# Substitutions in a minibinder against a MoaD/ThiS family protein

The target was a MoaD/ThiS family protein from Alphaproteobacteria.

Target sequence: MAQEREVTLYGKLADPMGALVRVGGGEHEEPVCAVRARVAALEPRLGELLADPRVRACIDGTMATDGALVGPGHSVEFIPVVSGG

Starting minibinder: SPVLNRKIYDEFADYLNKIDFEKDFDAEEIIDALREVLKGNPELGEKYAKDIKKLLDDFKKRDKTKKERRRFKRMLISYVKYVLLEN

The two are predicted to dock like this:
């Protein structure tokens, strides 16, 4: 069955579309980078924010690299890791 | 110092594990605890306090299920481990 993947956006990432978005691919195993690309395509301003390499991802609450595989039904969280500076 | 950072992480993670994120939590209390474990490096303590405060504030703004609260606890512990031990 086709299902959406829940994605949570923290900090300034929430400015363009809010803190919660849903994207396709939730029925598949796929790398985090595919999820990042799909979210980035939703809105150009969000795409620019997500391009910052200091924006880290979590898979269902666990920090992960862009190459890590997110399984069916698991969520992804994007977090800007920026301390003043 | 990796040894000192490990001790700081262990202490703060132990504190976080005692918090029931399935109930309301006090963001300022968590930040005060972070500052305390990092009191030997106050500049770093304030830098991480700023980042973590924002995560806590963003999370508190939303309606949350128990599953989302458990996920957030995992994420917070995972994030702290990353910034203290792996970066």
């Amino acid at each position: 069955m086709a299902q959406e993947r829940e994605v949570t956006l923290y900090g300034k990432l929430a400015d363009p579309m809010g803190a919660l978005v849903r994207v396709g691919g939730g029925e598949h195993e796929e790398p985090v980078c595919a999820v990042r690309a799909r979210v980035a395509a939703l809105e150009p301003r969000l795409g620019e924010l997500l391009a910052d390499p200091r924006v880290r991802a979590c898979i269902d609450g666990t920090m992960a690299t862009d190459g890590a595989l997110v399984g069916p039904g698991h969520s992804v969280e994007f977090i800007p890791v920026v301390s003043g500076g | 110092s990796p040894v000192l950072n490990r001790k700081i992480y262990d202490e703060f993670a132990d504190y976080l594990n005692k918090i029931d994120f399935e109930k309301d939590f006090d963001a300022e209390e968590i930040i005060d605890a972070l500052r305390e474990v990092l009191k030997g490096n106050p500049e770093l303590g304030e830098k991480y306090a700023k980042d973590i405060k924002k995560l806590l504030d963003d999370f508190k703004k939303r309606d949350k299920t128990k599953k989302e609260r458990r996920r957030f606890k995992r994420m917070l512990i995972s994030y702290v481990k990353y910034v203290l031990l792996e970066n």

All structures and outcomes below were computed from predicted interfaces rather than measured.

## Round 1: E68D, R71K and M75F

Checked in silico, binder substitutions E68D, R71K and M75F looked like a downgrade, so the starting design remained the parent. D68 still placed negative charge near target E6. K71 kept salt bridges to target E6 and E77 but lost the one to D60, while F75 lost side-chain contact with target G61. Their separate effects were unresolved.

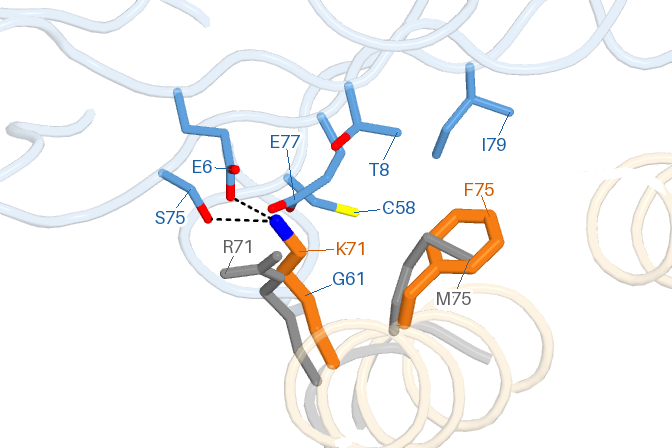
R71K and M75F near target E6, G61 and E77, with old side chains gray, new ones orange and target residues blue. These views use one predicted model apiece and draw its polar contacts as dashes; the discussion ignores those that don't recur across predictions.

## Round 2: D51H

For the D51H variant, predicted binding strength grew greatly, and it became the parent. In helix 3, D51 had touched target V82 and hydrogen-bonded to the backbone of S83. H51 instead lay against target P80 and V82, while binder K47 and Y48 gained contact with V82, and binder L55 with P80. A ring probably suited this nonpolar loop better than a carboxylate.

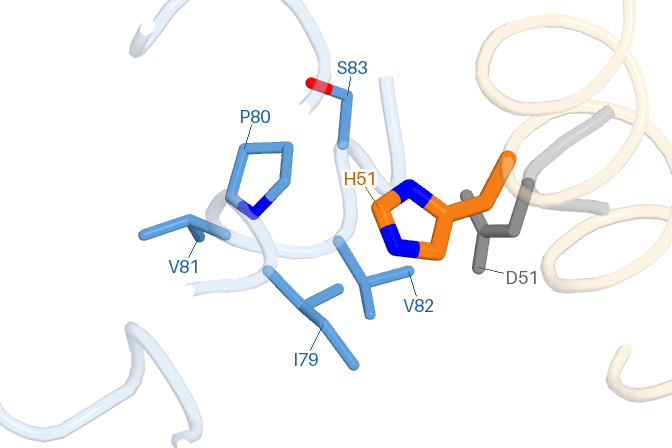
D51H beside target P80, V82 and S83.

## Round 3: R62M

With R62M, the binder was predicted to hold the target far more loosely, and the parent stayed. The loop residue R62 had rested against target A19, whereas methionine only grazed target T8 and Y10. Binder L55 also left target P80, suggesting a shift that reached into helix 3.

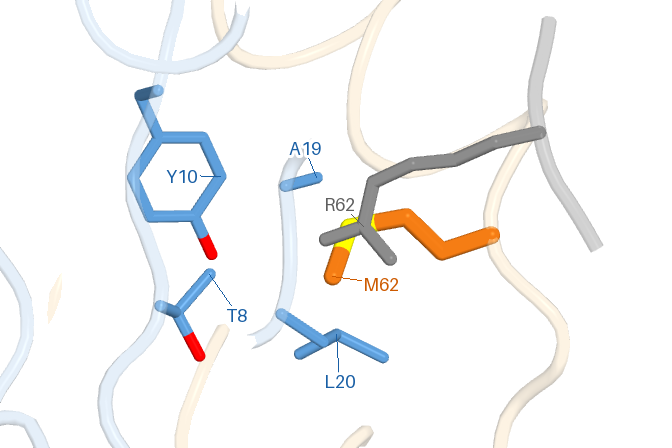
R62M with target T8, Y10, A19 and L20.

## Round 4: K47L

In silico, K47L looked like a step down and was not kept. Lysine had reached target V82 and G84, but leucine touched only V82. The shorter, branched side chain probably covered less of the target's tail.

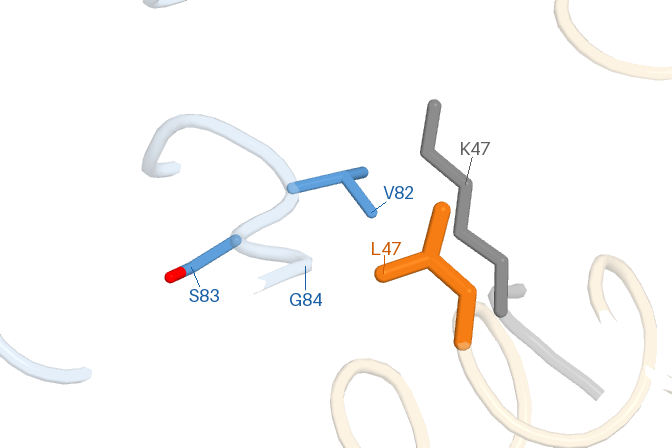
K47L beside target V82, S83 and G84.

## Round 5: H51D, D63P and Y82F

For the variant combining H51D, D63P and Y82F, predicted binding shrank sharply, leaving the parent in place. Binder position 63 had no steady contact before or after, and F82 lost tyrosine's hydrogen bond to target R56. Restoring D51 largely undid the contacts with target P80 and V82 gained in round 2, making it the likeliest cause.

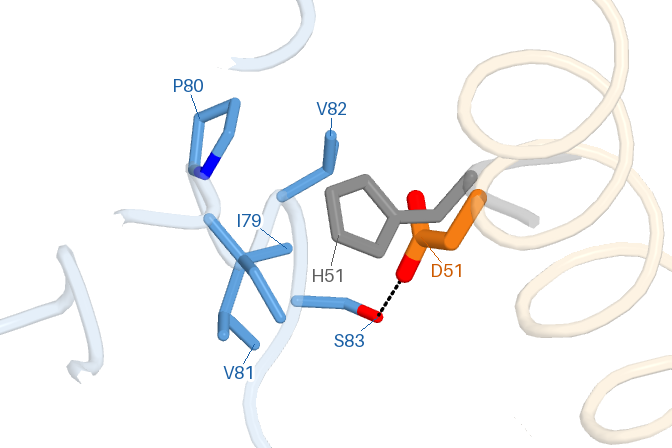
H51D beside target P80 and V82.

## Round 6: L55G, R74E and S78N

Carrying L55G, R74E and S78N, the binder was predicted to bind far more weakly and was discarded. No reliable complex emerged. In the parent, L55 had touched target P80, R74 had paired with target D60, and S78 had fitted against target T62 and M63. Removing a nonpolar side chain, reversing a charge or enlarging serine could each have contributed.

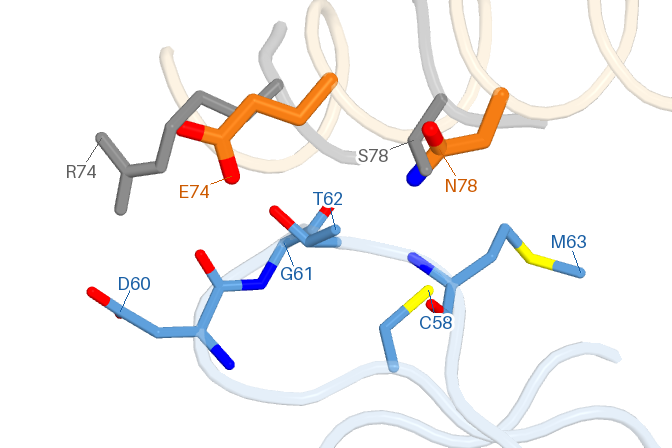
S78N and R74E, overlaid on the parent's pose, near target D60, T62 and M63.

## Round 7: Y79F

Modelling marked Y79F as a downgrade, and tyrosine was retained. Binder Y79 had contacted target M63 and I79, while phenylalanine kept only M63. The hydroxyl had no evident hydrogen bond to the target, so it may have supplied reach or positioned the ring.

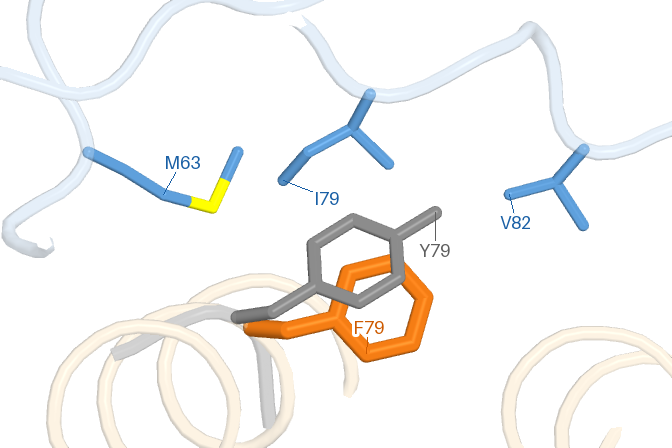
Y79F with target M63, I79 and V82.

## Round 8: L55Y, R74Y and Y79F

With L55Y, R74Y and Y79F together, expected binding strength fell steeply, and the parent stood. The model could not place this variant convincingly. It added bulk where binder L55 had met target P80, removed the charge facing target D60, and repeated a substitution already unfavorable alone.

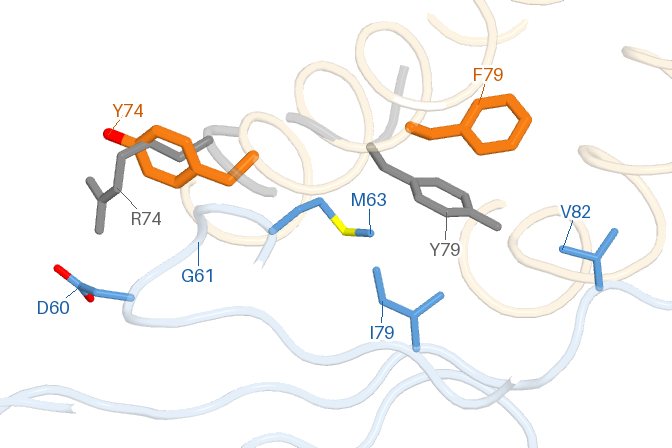
R74Y and Y79F, overlaid on the parent's pose, near target D60, M63 and I79.

## Round 9: S78P

The S78P binder was predicted to grip much more loosely and was set aside. Serine had hydrogen-bonded to the backbone of target M63, but the variant found no dependable binding position. Proline lacks the hydroxyl and may also have distorted helix 4.

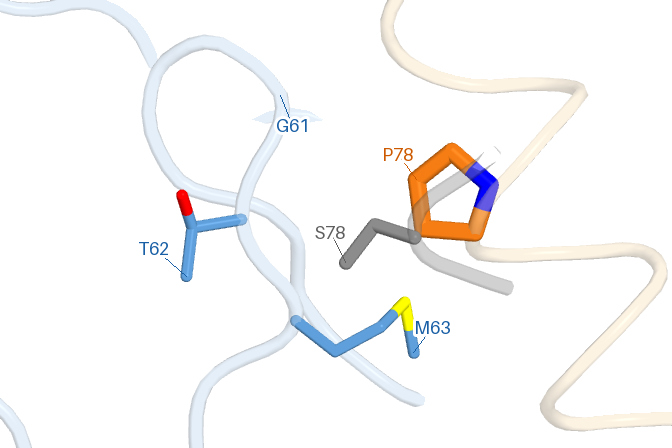
S78P beside target G61, T62 and M63.

## Round 10: R74Y

Evaluated computationally, R74Y alone looked like a major downgrade and was dropped. Arginine had formed a salt bridge with target D60, hydrogen-bonded to its backbone and touched G61. With tyrosine, the binder's placement became uncertain. Every variant lacking R74 shared that result, suggesting a need for positive charge here.

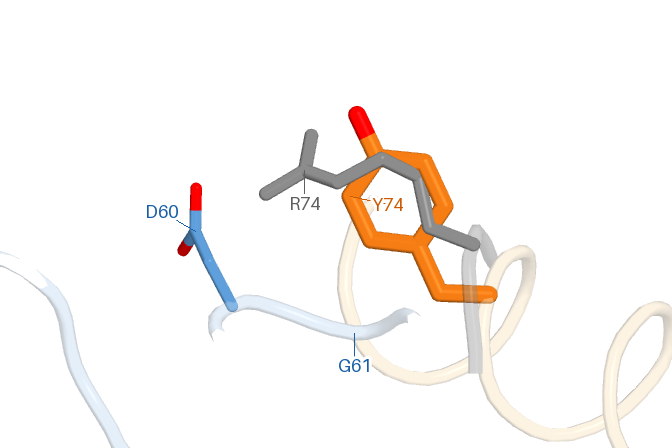
R74Y, overlaid on the parent's pose, near target D60 and G61.

## Round 11: R71E

For R71E, computed binding strength dropped heavily, so arginine stayed. Binder R71 had bridged target E6, D60 and E77 and hydrogen-bonded to S75. Glutamate was probably repelled by this acidic cluster, and no credible complex was obtained.

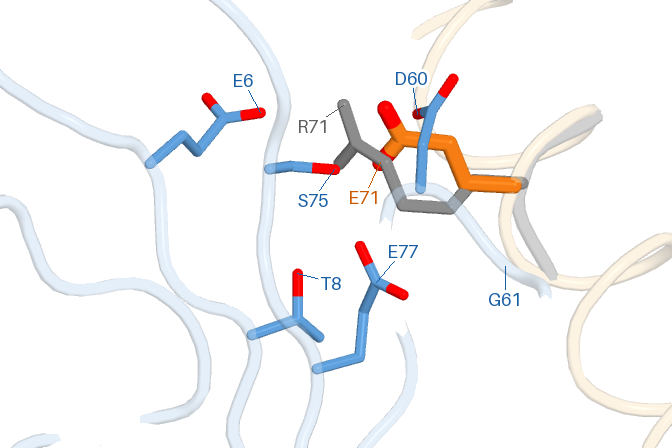
R71E, overlaid on the parent's pose, near target E6, D60, S75 and E77.

## Round 12: F72Y

With F72Y, the binder was predicted to attach far less tightly, and the parent was kept. Phenylalanine had leaned on target Y10, which tyrosine merely brushed. Binder H51 and L55 also lost contact with target P80. The added hydroxyl may have been too bulky or polar for this site.

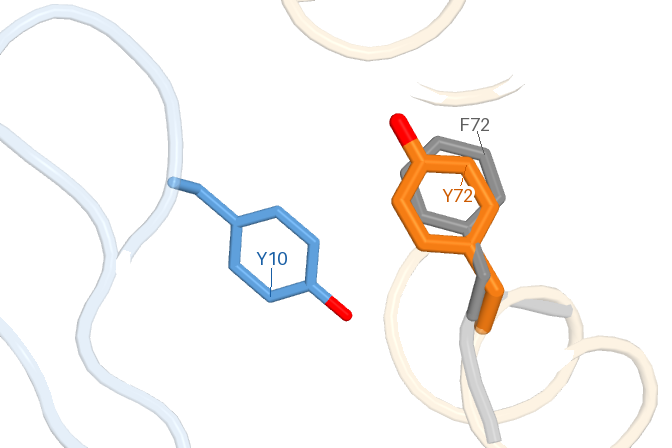
F72Y beside target Y10.

## Round 13: P2L, H51N and M75L

In silico, P2L, H51N and M75L amounted to a large setback and were not adopted. Binder position 2 made no lasting target contact with either residue. N51 kept target V82 but lost P80, while L75 added contacts with target C58, G61 and E77. Losing the histidine ring was a plausible cause, though leucine could also have contributed.

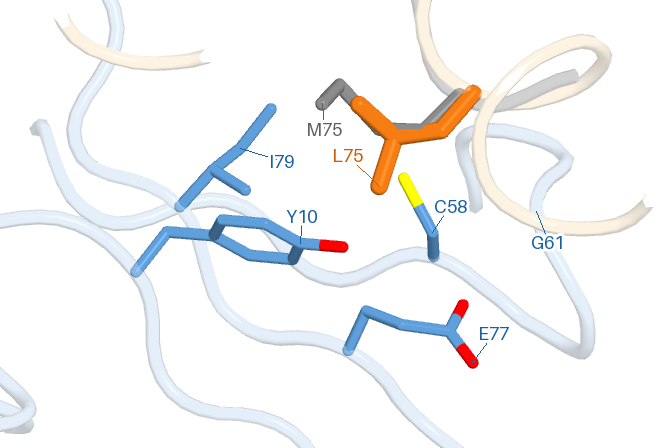
M75L among target Y10, C58, G61, E77 and I79.

## Round 14: S78L

For the S78L variant, predicted binding weakened greatly, and the parent was unchanged. Serine's close fit against target T62 and M63 gave way to an unresolved binding arrangement. Like the asparagine and proline variants, this suggested that the site needed a small hydroxyl-bearing residue.

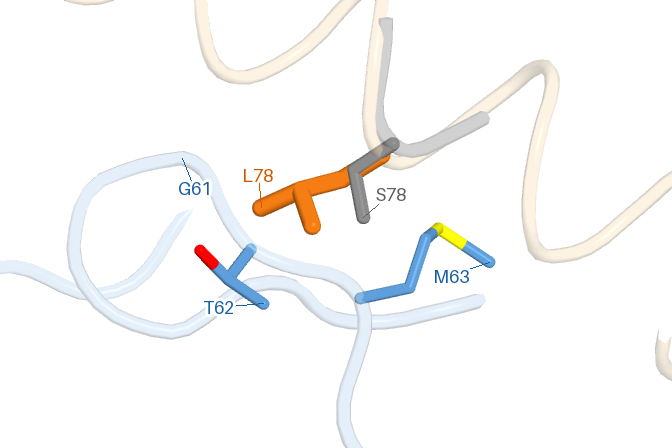
S78L, overlaid on the parent's pose, near target G61, T62 and M63.

## Round 15: M75I

The M75I binder was modelled as binding far more loosely, so methionine remained. Isoleucine kept target Y10 and the backbone hydrogen bond to G61, and gained contact with C58, G61 and E77. However, it lost target I79, and binder H51 and L55 left target P80. Flexible, unbranched methionine probably fitted better than any of the phenylalanine, leucine and isoleucine replacements.

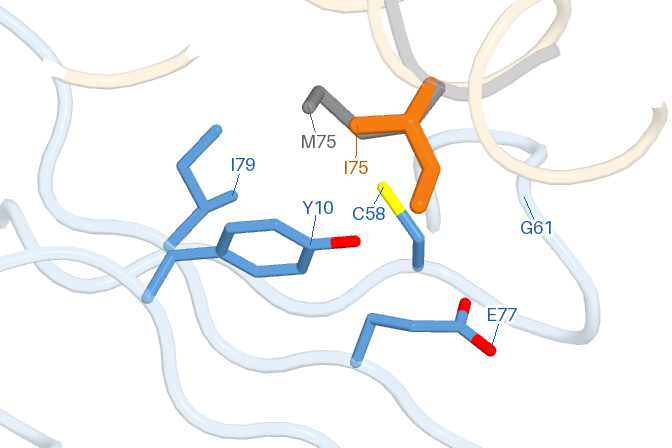
M75I among target Y10, C58, G61, E77 and I79.

## Round 16: I31E, K66P and Y82F

Checked computationally, I31E, K66P and Y82F looked like an upgrade, and all were carried forward. Binder positions 31 and 66 had no steady target contact before or after. F82 stayed against target R56 and M63 but lost the hydrogen bond to R56. Binder L55 gained target Y10, while R71 lost its bridge to target D60. Binder H51 lost side-chain packing with target P80, although it hydrogen-bonded to that residue's backbone. These contacts did not clearly explain the gain, and no single substitution could be credited.

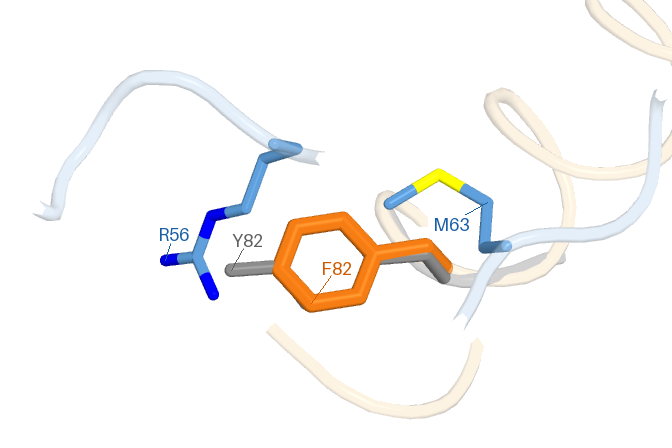
Y82F beside target R56 and M63.

## The final design and the target's preferences

The best design combined D51H with I31E, K66P and Y82F. It was predicted to bind far better than the start, with a confidently modelled interface.

Final sequence: SPVLNRKIYDEFADYLNKIDFEKDFDAEEIEDALREVLKGNPELGEKYAKHIKKLLDDFKKRDKTPKERRRFKRMLISYVKFVLLEN

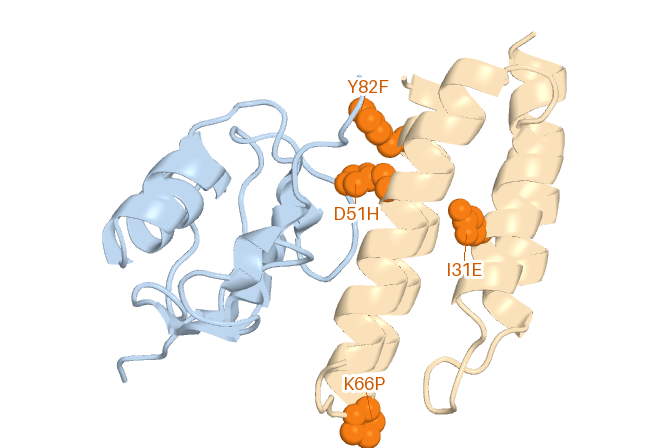
The final complex, with the target pale blue, the binder pale orange and side chains differing from the start as orange spheres.

On binder helix 4, the predictions favored arginines at 71 and 74, facing target E6, E77 and D60. They also favored small S78 against the backbone of target M63, with F72, flexible M75 and Y79 covering target Y10, I79 and M63. Either aromatic residue tried at binder position 82 could rest against target R56 and M63.

On helix 3, they favored H51 beside target P80 and V82, supported by long K47 and nonpolar L55, with R62 in the following loop meeting target A19. They disfavored removing either helix 4 arginine, crowding position 78, branching at 75, adding a hydroxyl at 72 or removing it at 79, and returning aspartate to 51.